The site on the LppX_LprAFG lipoprotein from Micromonosporaceae posed a mixed chemical problem. Its strands and helices presented many nonpolar side chains, interspersed with acidic, basic and hydroxyl groups, so a binder had to cover greasy surface without stranding polar atoms away from water. The binder was a 124-residue nanobody. All structures and binding effects described here were computed, and none was measured.

Target sequence: MAGCTDPSTGGPSTSTTPTKTPTAELADAASRLKNDTFKMTMTIKIDTTDARLDGAMDPTQKIGAFTATTQRNGGTSTIEWRILDTVVYLKSSTPSLASNKDKPWRRVSPAEAGSLAEGFDGAKMANPLTQAVSVQRTSARHFTGTFSTAAVATALSLPTPSTSSGATTAPTVAFTADLDDQGRLTRYHLDVPRTKGGTYPLDLAYSDFGTPVTVQAPPAEQIAGTR

Starting nanobody: EVQLVESGGGLVQPGGSLRLSCAASGFPISKYAMSWVRQAPGKGLEWIGRIYSRSLTDYNPSLKSLVTISRDNSKNTLYLQMNSLRAEDTATYYCAKHELPPGFDLMPGEMDYWGQGTTVTVSS

Here is the predicted structure of the unmutated complex.
């Protein structure tokens, strides 16, 4: 019977054994989001506004579909967008935007689509996990820790308050994370720093990894500025 | 300190045009959604429009043909161009900064900082 050959032949001059620190586990989980399809839910509560984003993404094909719903003072508004590679369609149900009932969709310009495509990168919201100040595993699949406030702002492309702004900002913010049995990020809570000082909670859930994502352009007769 | 200062208001004849400016300091306007809002004497606030990061714009449908929002990121300044002005466009005009992060700047969010306003009067 033939045995398997050990592939450990002479390698480079440096050899590093991977560590399984809690920090490394979370960094790996954040990195895996860049190459897999998934669904996501994101929620924010800030002052009197509750906001929820639901979406599905395929970062390899650069396609995704998202719905953001905002509840404020008893009113609901909804923004939908669909990303098909370099083309982005936007629909809003806000009363100020609803005057064209027959053509509720609009195609955004390629330049504008760039910023919407950044929202498509689901791994971006998890980027702070690569730079955690502290990480503790509290159970088999649950982690807690802190980020530098400045690092969170940088990783999420948020402006950071300067000391000249007069804002009071804690030097670190808290997070929690859950992984599944395969080390994929399924839940993530983050305190996001505010320009005014303090934080607001950001909660993310990731699911349906590997499930195909399909996105269709809106019907042409429903798109503003088309014939 | 976040500060917004509107300018460019004044008296204008019906049918005229006017460009308002909003000078921002303490934050880069390129990173936030920014709105123009107006209030006619004795009336409530009326949202005019919003510019998102990277120049996507969104307007009050009743005003869309009359207004254009733009900005100059190098001057950290927001603009409102108004054309074909009517007496009902007499109002105090405010610029405002939205708070929500860039991934949420497409949703109606709270305006966390407002300017003091600049007054436009349309009369013959």
């Amino acid at each position: 019977m033939a045995g398997c050959t050990d592939p450990s032949t002479g390698g480079p001059s440096t050899s590093t054994t991977p560590t399984k620190t809690p920090t490394a586990e979370l960094a790996d989980a954040a990195s895996r989001l860049k190459n897999d399809t998934f669904k996501m839910t994101m929620t924010i509560k800030i002052d009197t506004t509750d906001a929820r984003l639901d979406g599905a993404m395929d970062p390899t094909q650069k396609i995704g579909a998202f719905t953001a719903t905002t509840q404020r003072n008893g009113g609901t508004s909804t923004i939908e967008w669909r990303i098909l590679d370099t083309v982005v369609y936007l629909k809003s149900s806000t009363p100020s935007l609803a005057s064209n009932k027959d053509k509720p969709w609009r195609r955004v310009s390629p330049a504008e689509a760039g910023s919407l495509a950044e929202g498509f990168d689901g791994a971006k919201m998890a980027n702070p996990l690569t730079q955690a100040v502290s990480v503790q595993r509290t159970s088999a699949r649950h982690f807690t820790g802190t980020f530098s406030t400045a690092a969170v702002a940088t990783a999420l492309s948020l402006p950071t308050p300067s000391t000249s702004s007069g804002a009071t900002t804690a030097p670190t913010v808290a997070f929690t994370a859950d992984l599944d049995d395969q080390g994929r990020l399924t839940r993530y809570h983050l305190d996001v720093p505010r320009t005014k000082g303090g934080t607001y909670p950001l909660d993310l859930a990731y699911s349906d990894f590997g499930t195909p994502v399909t996105v269709q352009a809106p019907p042409a007769e429903q798109i503003a500025g088309t014939r | 300190e976040v500060q917004l200062v509107e300018s460019g208001g004044g008296l204008v004849q019906p049918g005229g045009s006017l460009r308002l400016s909003c000078a921002a300091s303490g934050f880069p306007i390129s990173k936030y959604a920014m709105s123009w809002v107006r209030q006619a004497p004795g009336k409530g606030l009326e949202w005019i429009g919003r510019i998102y990061s990277r120049s996507l714009t969104d307007y009050n449908p009743s005003l869309k043909s009359l207004v254009t929002i733009s900005r100059d990121n190098s001057k950290n300044t927001l603009y409102l161009q108004m054309n074909s002005l009517r007496a009902e466009d007499t109002a105090t005009y405010y610029c405002a900064k939205h708070e929500l992060p860039p991934g949420f700047d497409l949703m109606p969010g709270e305006m966390d900082y407002w300017g003091q306003g600049t007054t436009v009067t349309v009369s013959s």

Numbering runs sequentially along each chain and follows no antibody scheme. Each variant was compared with the parent sequence, the best design up to that point, and its mutations were carried forward only where stated.

Variant 1 was F104Y, in CDR3, where the phenylalanine lay against target M42, I44, A51 and L53. The predicted interaction lost strength against the parent sequence. No reliable pose emerged, so new contacts could not be assigned. The added hydroxyl may have been costly to bury among nonpolar side chains.

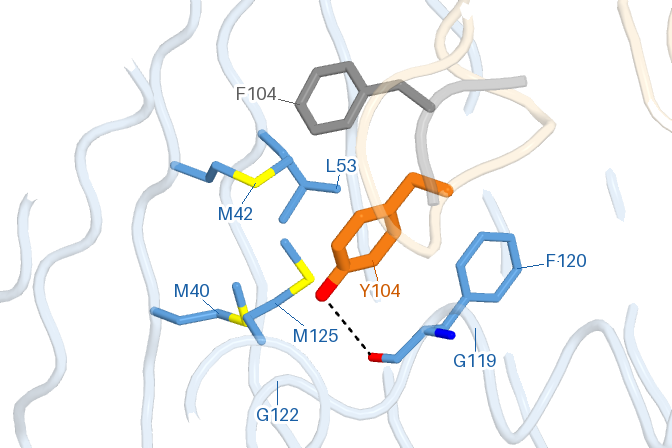
F104Y is shown with the old side chain in gray, the new one in orange, and target residues including M42, L53 and F120 in blue. Each close-up shows one of several predicted models, with close polar atoms joined by dashes; some don't hold up in repeat predictions, and the text doesn't count them.

Variant 2, T57N, changed a CDR2 residue whose backbone hydrogen-bonded to target R106. Engineered into the parent sequence, the mutation preserved predicted binding. The backbone of N57 bonded to target S96 instead, while binder L56 lost target E112 and binder D112 gained a backbone bond to target K196. These exchanges may have roughly cancelled.

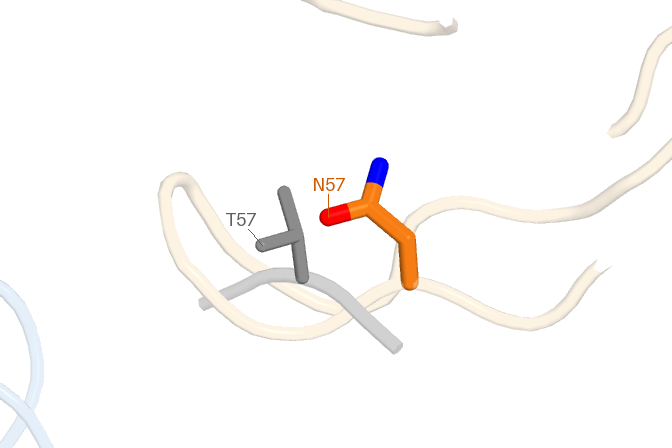
T57N is shown with no target residue near enough to be drawn.

Variant 3 was R54V, also in CDR2, where the arginine rested on target S115. It seemed from the prediction to bind more strongly than the parent sequence. The pose shifted, V54 settled against target V108, E112 and L116, and binder L56 moved from target E112 to R106. A short, branched hydrocarbon probably suited this largely nonpolar patch better than a long, charged chain. R54V was carried forward.

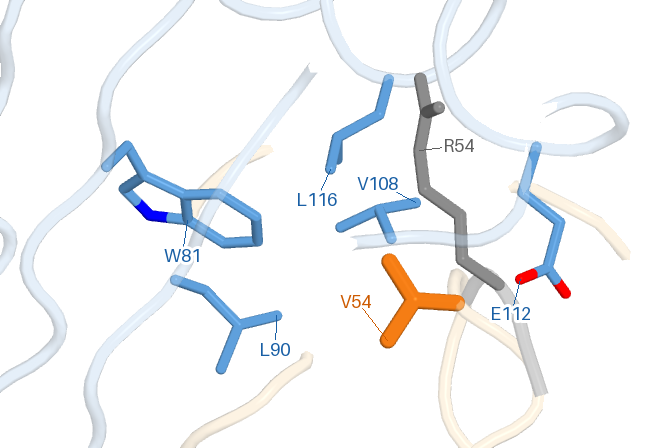
R54V is shown near target V108, E112 and L116, with the old binder laid onto the new pose.

Variant 4 combined F104M+E110G in CDR3. F104 touched target M42, I44, A51, R52, L53 and A68, while E110 formed a salt bridge with target R72 and lay near the like-charged target D47. The computed interaction kept the strength of the parent sequence. In a shifted pose, M104 reached target M42, M125 and L202, and G110 only grazed target I46. Flexible methionine may have found alternative nonpolar packing, though neither mutation was tested alone.

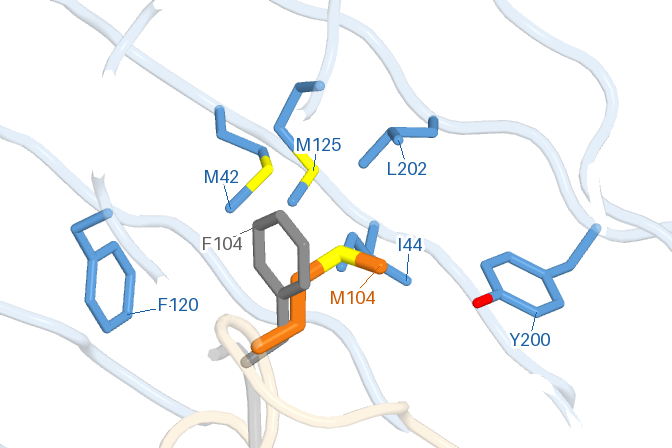
F104M is shown near target M42, M125 and L202, with the old binder laid onto the new pose.

Variant 5 was Y32T+P108D. In CDR1, Y32 hydrogen-bonded to the backbone of target S157 and leaned on target P159; in CDR3, P108 brushed target R72. Together the mutations left modelled binding about the same. T32 had no lasting contact, while salt bridges joined D108 to target R72 and binder R71 to target E112. The new charge pairs may have balanced the lost tyrosine contacts.

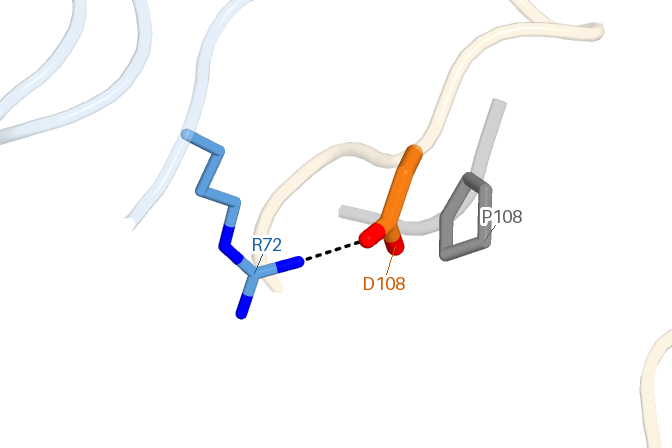
P108D is shown with target R72.

Variant 6, P102N, replaced a CDR3 proline in marginal contact with target L156 and S157. It was predicted to bind about as strongly as the parent sequence. The pose shifted, and N102 only skimmed target S115. Neither residue engaged the target much, which may be why the exchange mattered little.

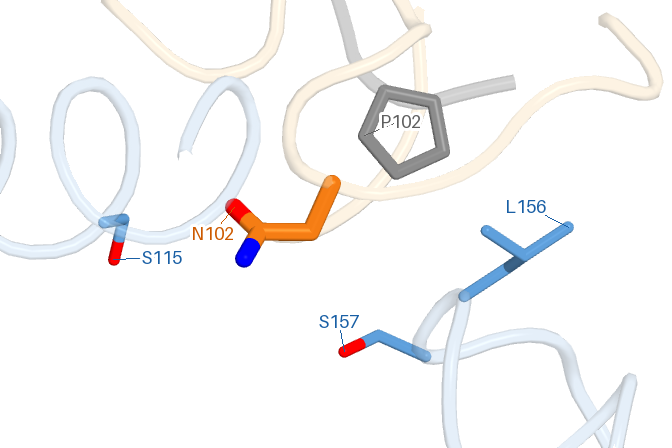
P102N is shown with target S115, L156 and S157.

Variant 7 was G26I, at a CDR1 glycine that hydrogen-bonded through its backbone to target T160. The predicted interaction held the strength of the parent sequence. I26 rested against target T160 without that bonding, suggesting an even trade of polar contact for side-chain packing.

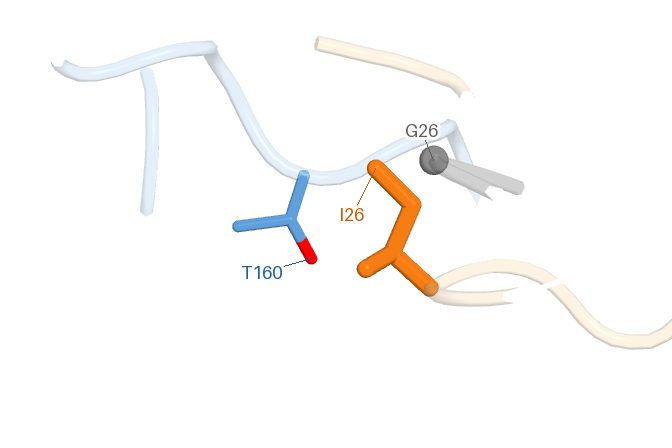
G26I is shown with target T160.

Variant 8, P102M+P108D, replaced two lightly engaged prolines, the first near target L156 and S157 and the second near target R72. Introduced into the parent sequence, the pair preserved computed binding. M102 lay against target S115 and L116, and D108 made both a salt bridge and a backbone hydrogen bond to target R72. These added contacts did not explain the unchanged outcome.

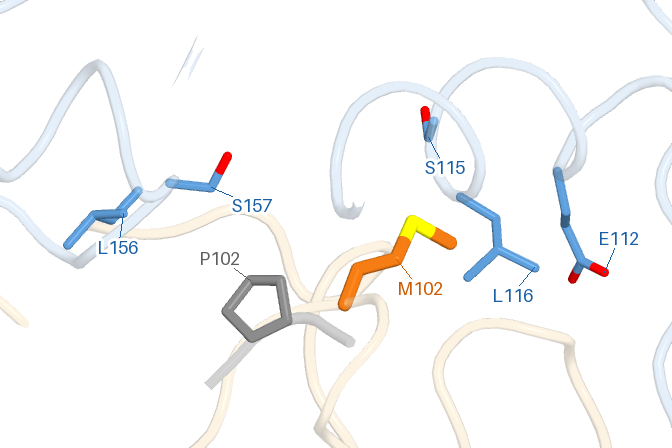
P102M is shown with target residues including S115, L116 and L156.

Variant 9 was P108D alone, again replacing the proline at the edge of target R72. In the prediction it bound more strongly than the parent sequence. D108 formed its salt bridge with target R72, binder R71 paired with target E112, and binder E1 gained a backbone hydrogen bond to target P161. Placing a carboxylate beside the arginine was the likely benefit, which Y32T and P102M had apparently offset in the earlier pairs. P108D joined R54V in the parent sequence.

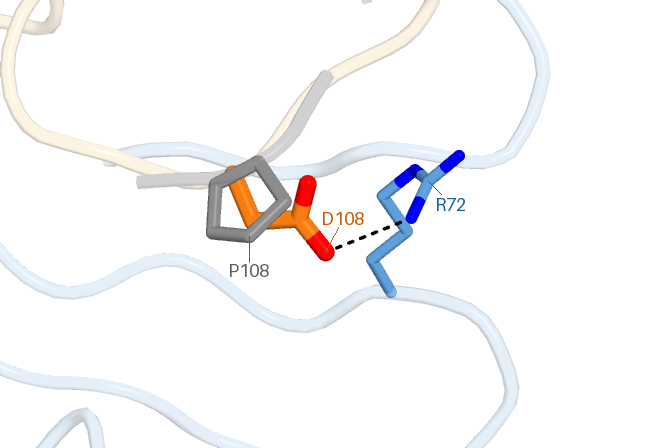
P108D is shown beside target R72.

Variant 10 was K97N, at the base of CDR3, where the lysine made only glancing contact with target P159 and T195. The modelled interaction lost a great deal of strength against the parent sequence. N97 still grazed target P159, but binder E1 lost its hydrogen bonds to target T160 and P161. The local contacts did not account for so large a loss; the lysine may have supported the loop's shape.

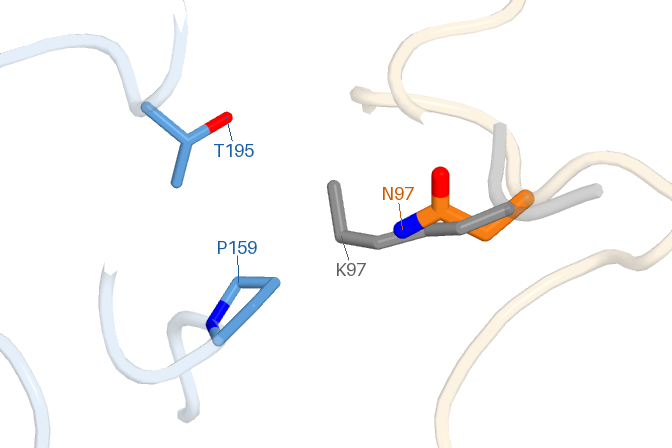
K97N is shown with target P159 and T195.

Variant 11 was L106F+M107F, in CDR3. L106 touched target I79, and M107 stretched across target A68 to T70 and S77 to I79. Engineered into the parent sequence, the mutations loosened predicted binding. F106 added target W81, but F107 touched only target A51 and A68, and binder E1 again lost its hydrogen bonds. A rigid ring may have followed the strands less well than methionine, although either mutation could have been responsible.

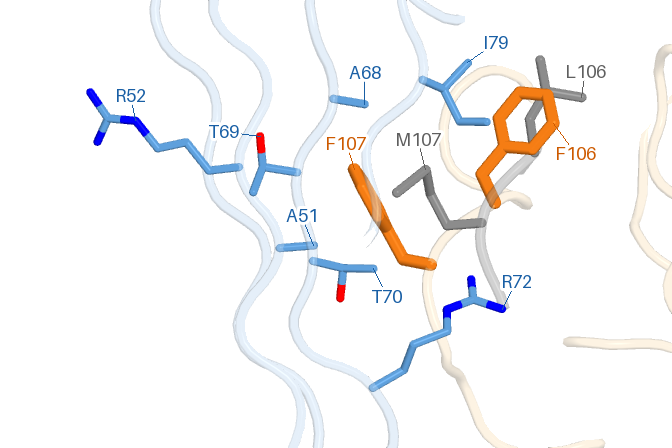
L106F+M107F is shown with target residues including A51, A68, T70 and I79.

Variant 12, K31S, changed a CDR1 lysine that lay against target S157 and near the positive target K124. It seemed from the model to bind about as strongly as the parent sequence. S31 scarcely reached target S157, so relief of charge repulsion may have been offset by lost packing.

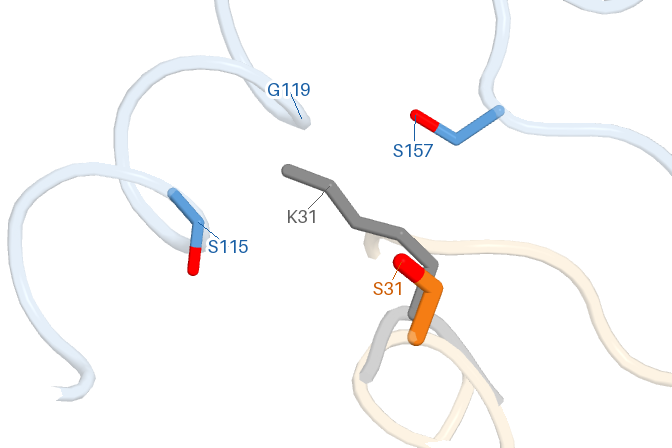
K31S is shown with target S115, G119 and S157.

Variant 13 was Y32H+M107W. Y32 hydrogen-bonded to the backbone of target S157, and M107 spanned the target strands bearing A68 and I79. The computed interaction was far weaker than that of the parent sequence. H32 rested on target P159 without the hydrogen bond, and W107 met target T49, A51 and T70, leaving the target's S77 to I79 stretch. Binder E1 also lost its contacts with target T160 to S162. The bulky indole plausibly fitted poorly, but its effect was not separated from the histidine's.

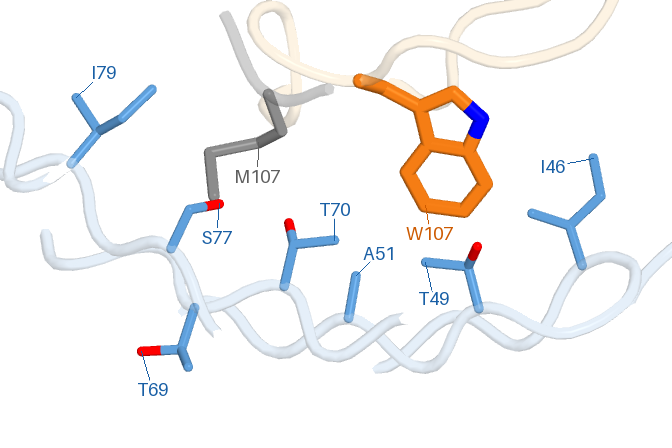
M107W is shown with target residues including T49, A51, T70 and I79.

Variant 14, Y32F, removed the hydroxyl from the tyrosine that bonded to target S157. The mutation preserved predicted binding. F32 lay against target L158 and P159, and this nonpolar contact may have compensated for the missing hydrogen bond. Binder E1 lost its hydrogen bonds here too, so their loss alone was unlikely to explain the earlier declines.

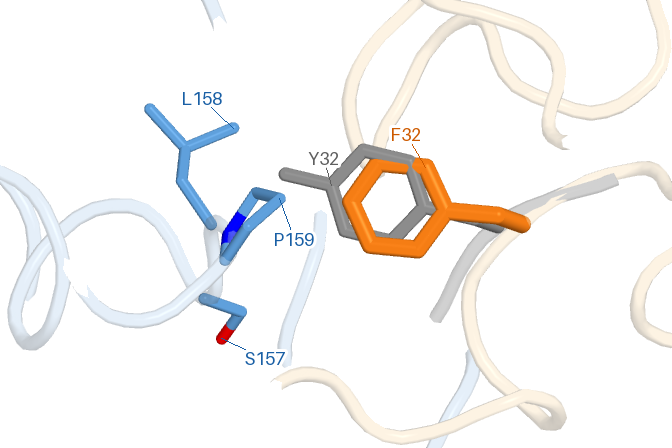
Y32F is shown with target S157, L158 and P159.

Variant 15 was G103P+E110D, both in CDR3. G103 sat loosely by target M42, L53, A68, W81 and F120, while E110 lay against target R72 in a salt bridge. The variant was predicted to bind more strongly than the parent sequence. P103 fitted against target M42, L53 and F120, and D110 kept the salt bridge, although close to the acidic target D47. Proline may have filled nonpolar space and stiffened the loop, but neither mutation was isolated. Both were carried forward.

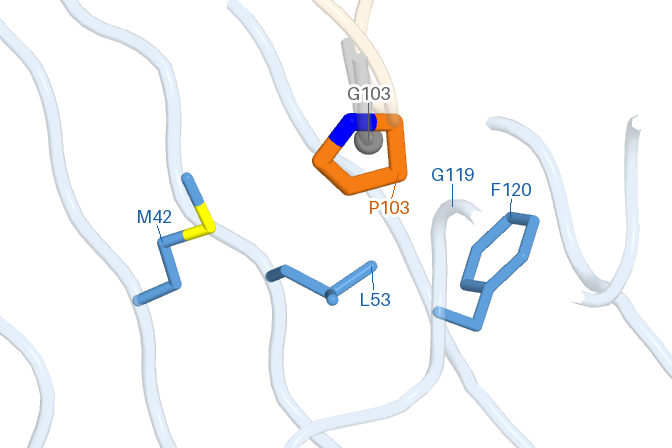
G103P is shown with target M42, L53, G119 and F120.

Variant 16 was K97E+L100D. Both original residues made only light contact, K97 with target P159 and T195, and L100 with target I44, I46 and T49. The predicted interaction lost much of its strength against the parent sequence. E97 had no persistent contact, D100 formed a salt bridge with target R72, and binder E99 and K31 lost their respective contacts with target I46 and E118. Removal of K97 was a plausible cause, as with K97N, though a charge beside the target's isoleucines may also have been costly.

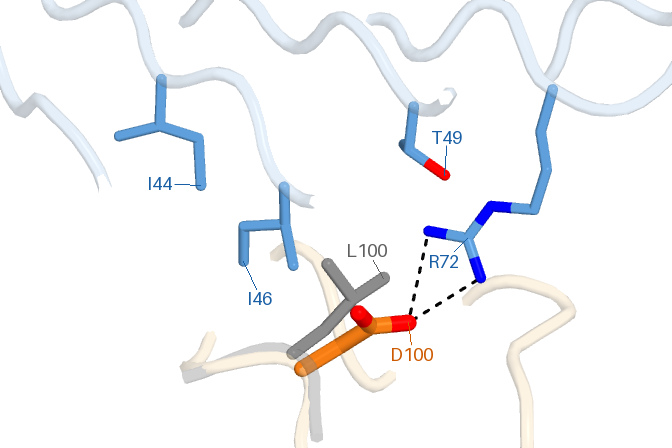
L100D is shown with target I44, I46, T49 and R72.

Variant 17, F104G, removed the ring lying among target M42, I44, A51, R52, L53 and A68. Engineered into the parent sequence, the mutation greatly loosened modelled binding. G104 held no stable contact, and binder P101 lost target I44. Glycine probably left the nonpolar pocket empty and made the loop more flexible.

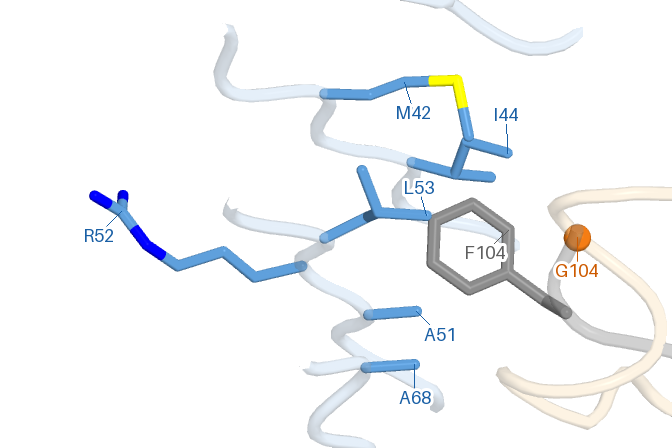
F104G is shown with target M42, I44, A51, R52, L53 and A68.

The best design overall was variant 15, which carried R54V+G103P+P108D+E110D. It was predicted to bind far more strongly than the starting nanobody, and its interface was modelled with confidence.

Final sequence: EVQLVESGGGLVQPGGSLRLSCAASGFPISKYAMSWVRQAPGKGLEWIGRIYSVSLTDYNPSLKSLVTISRDNSKNTLYLQMNSLRAEDTATYYCAKHELPPPFDLMDGDMDYWGQGTTVTVSS

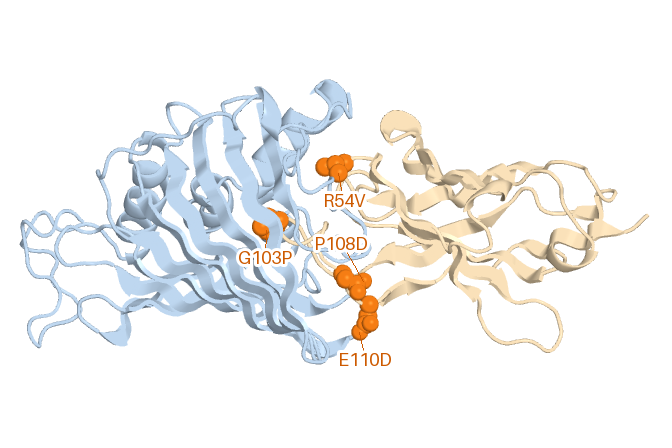
The final complex is shown with the target in pale blue, the binder in pale orange, and side chains that differ from the start as orange spheres.

The predictions favored a binder that laid a nonpolar CDR3 across the target's strands. P103 and F104 covered the pocket around target M42 and L53, L106 met target I79 and W81, and the flexible M107 bridged neighboring strands. In CDR2, a compact hydrophobic residue at position 54 suited target V108 and L116. Acidic side chains completed the interface, with D108 and D110 pairing with target R72, and E99, which was never varied, with target R194.

The predictions disfavored glycine or tyrosine at binder position 104, although methionine was tolerated alongside E110G. They also disfavored both combinations that put an aromatic ring at 107 and both variants that removed K97, despite its sparse contacts. Binder positions 26, 31, 32, 57 and 102 each accepted a single mutation with little change. Extra contacts did not always raise predicted affinity; the favored pattern was well-fitted nonpolar side chains and a carboxylate at 108 beside target R72, with the lysine at the base of CDR3 left in place.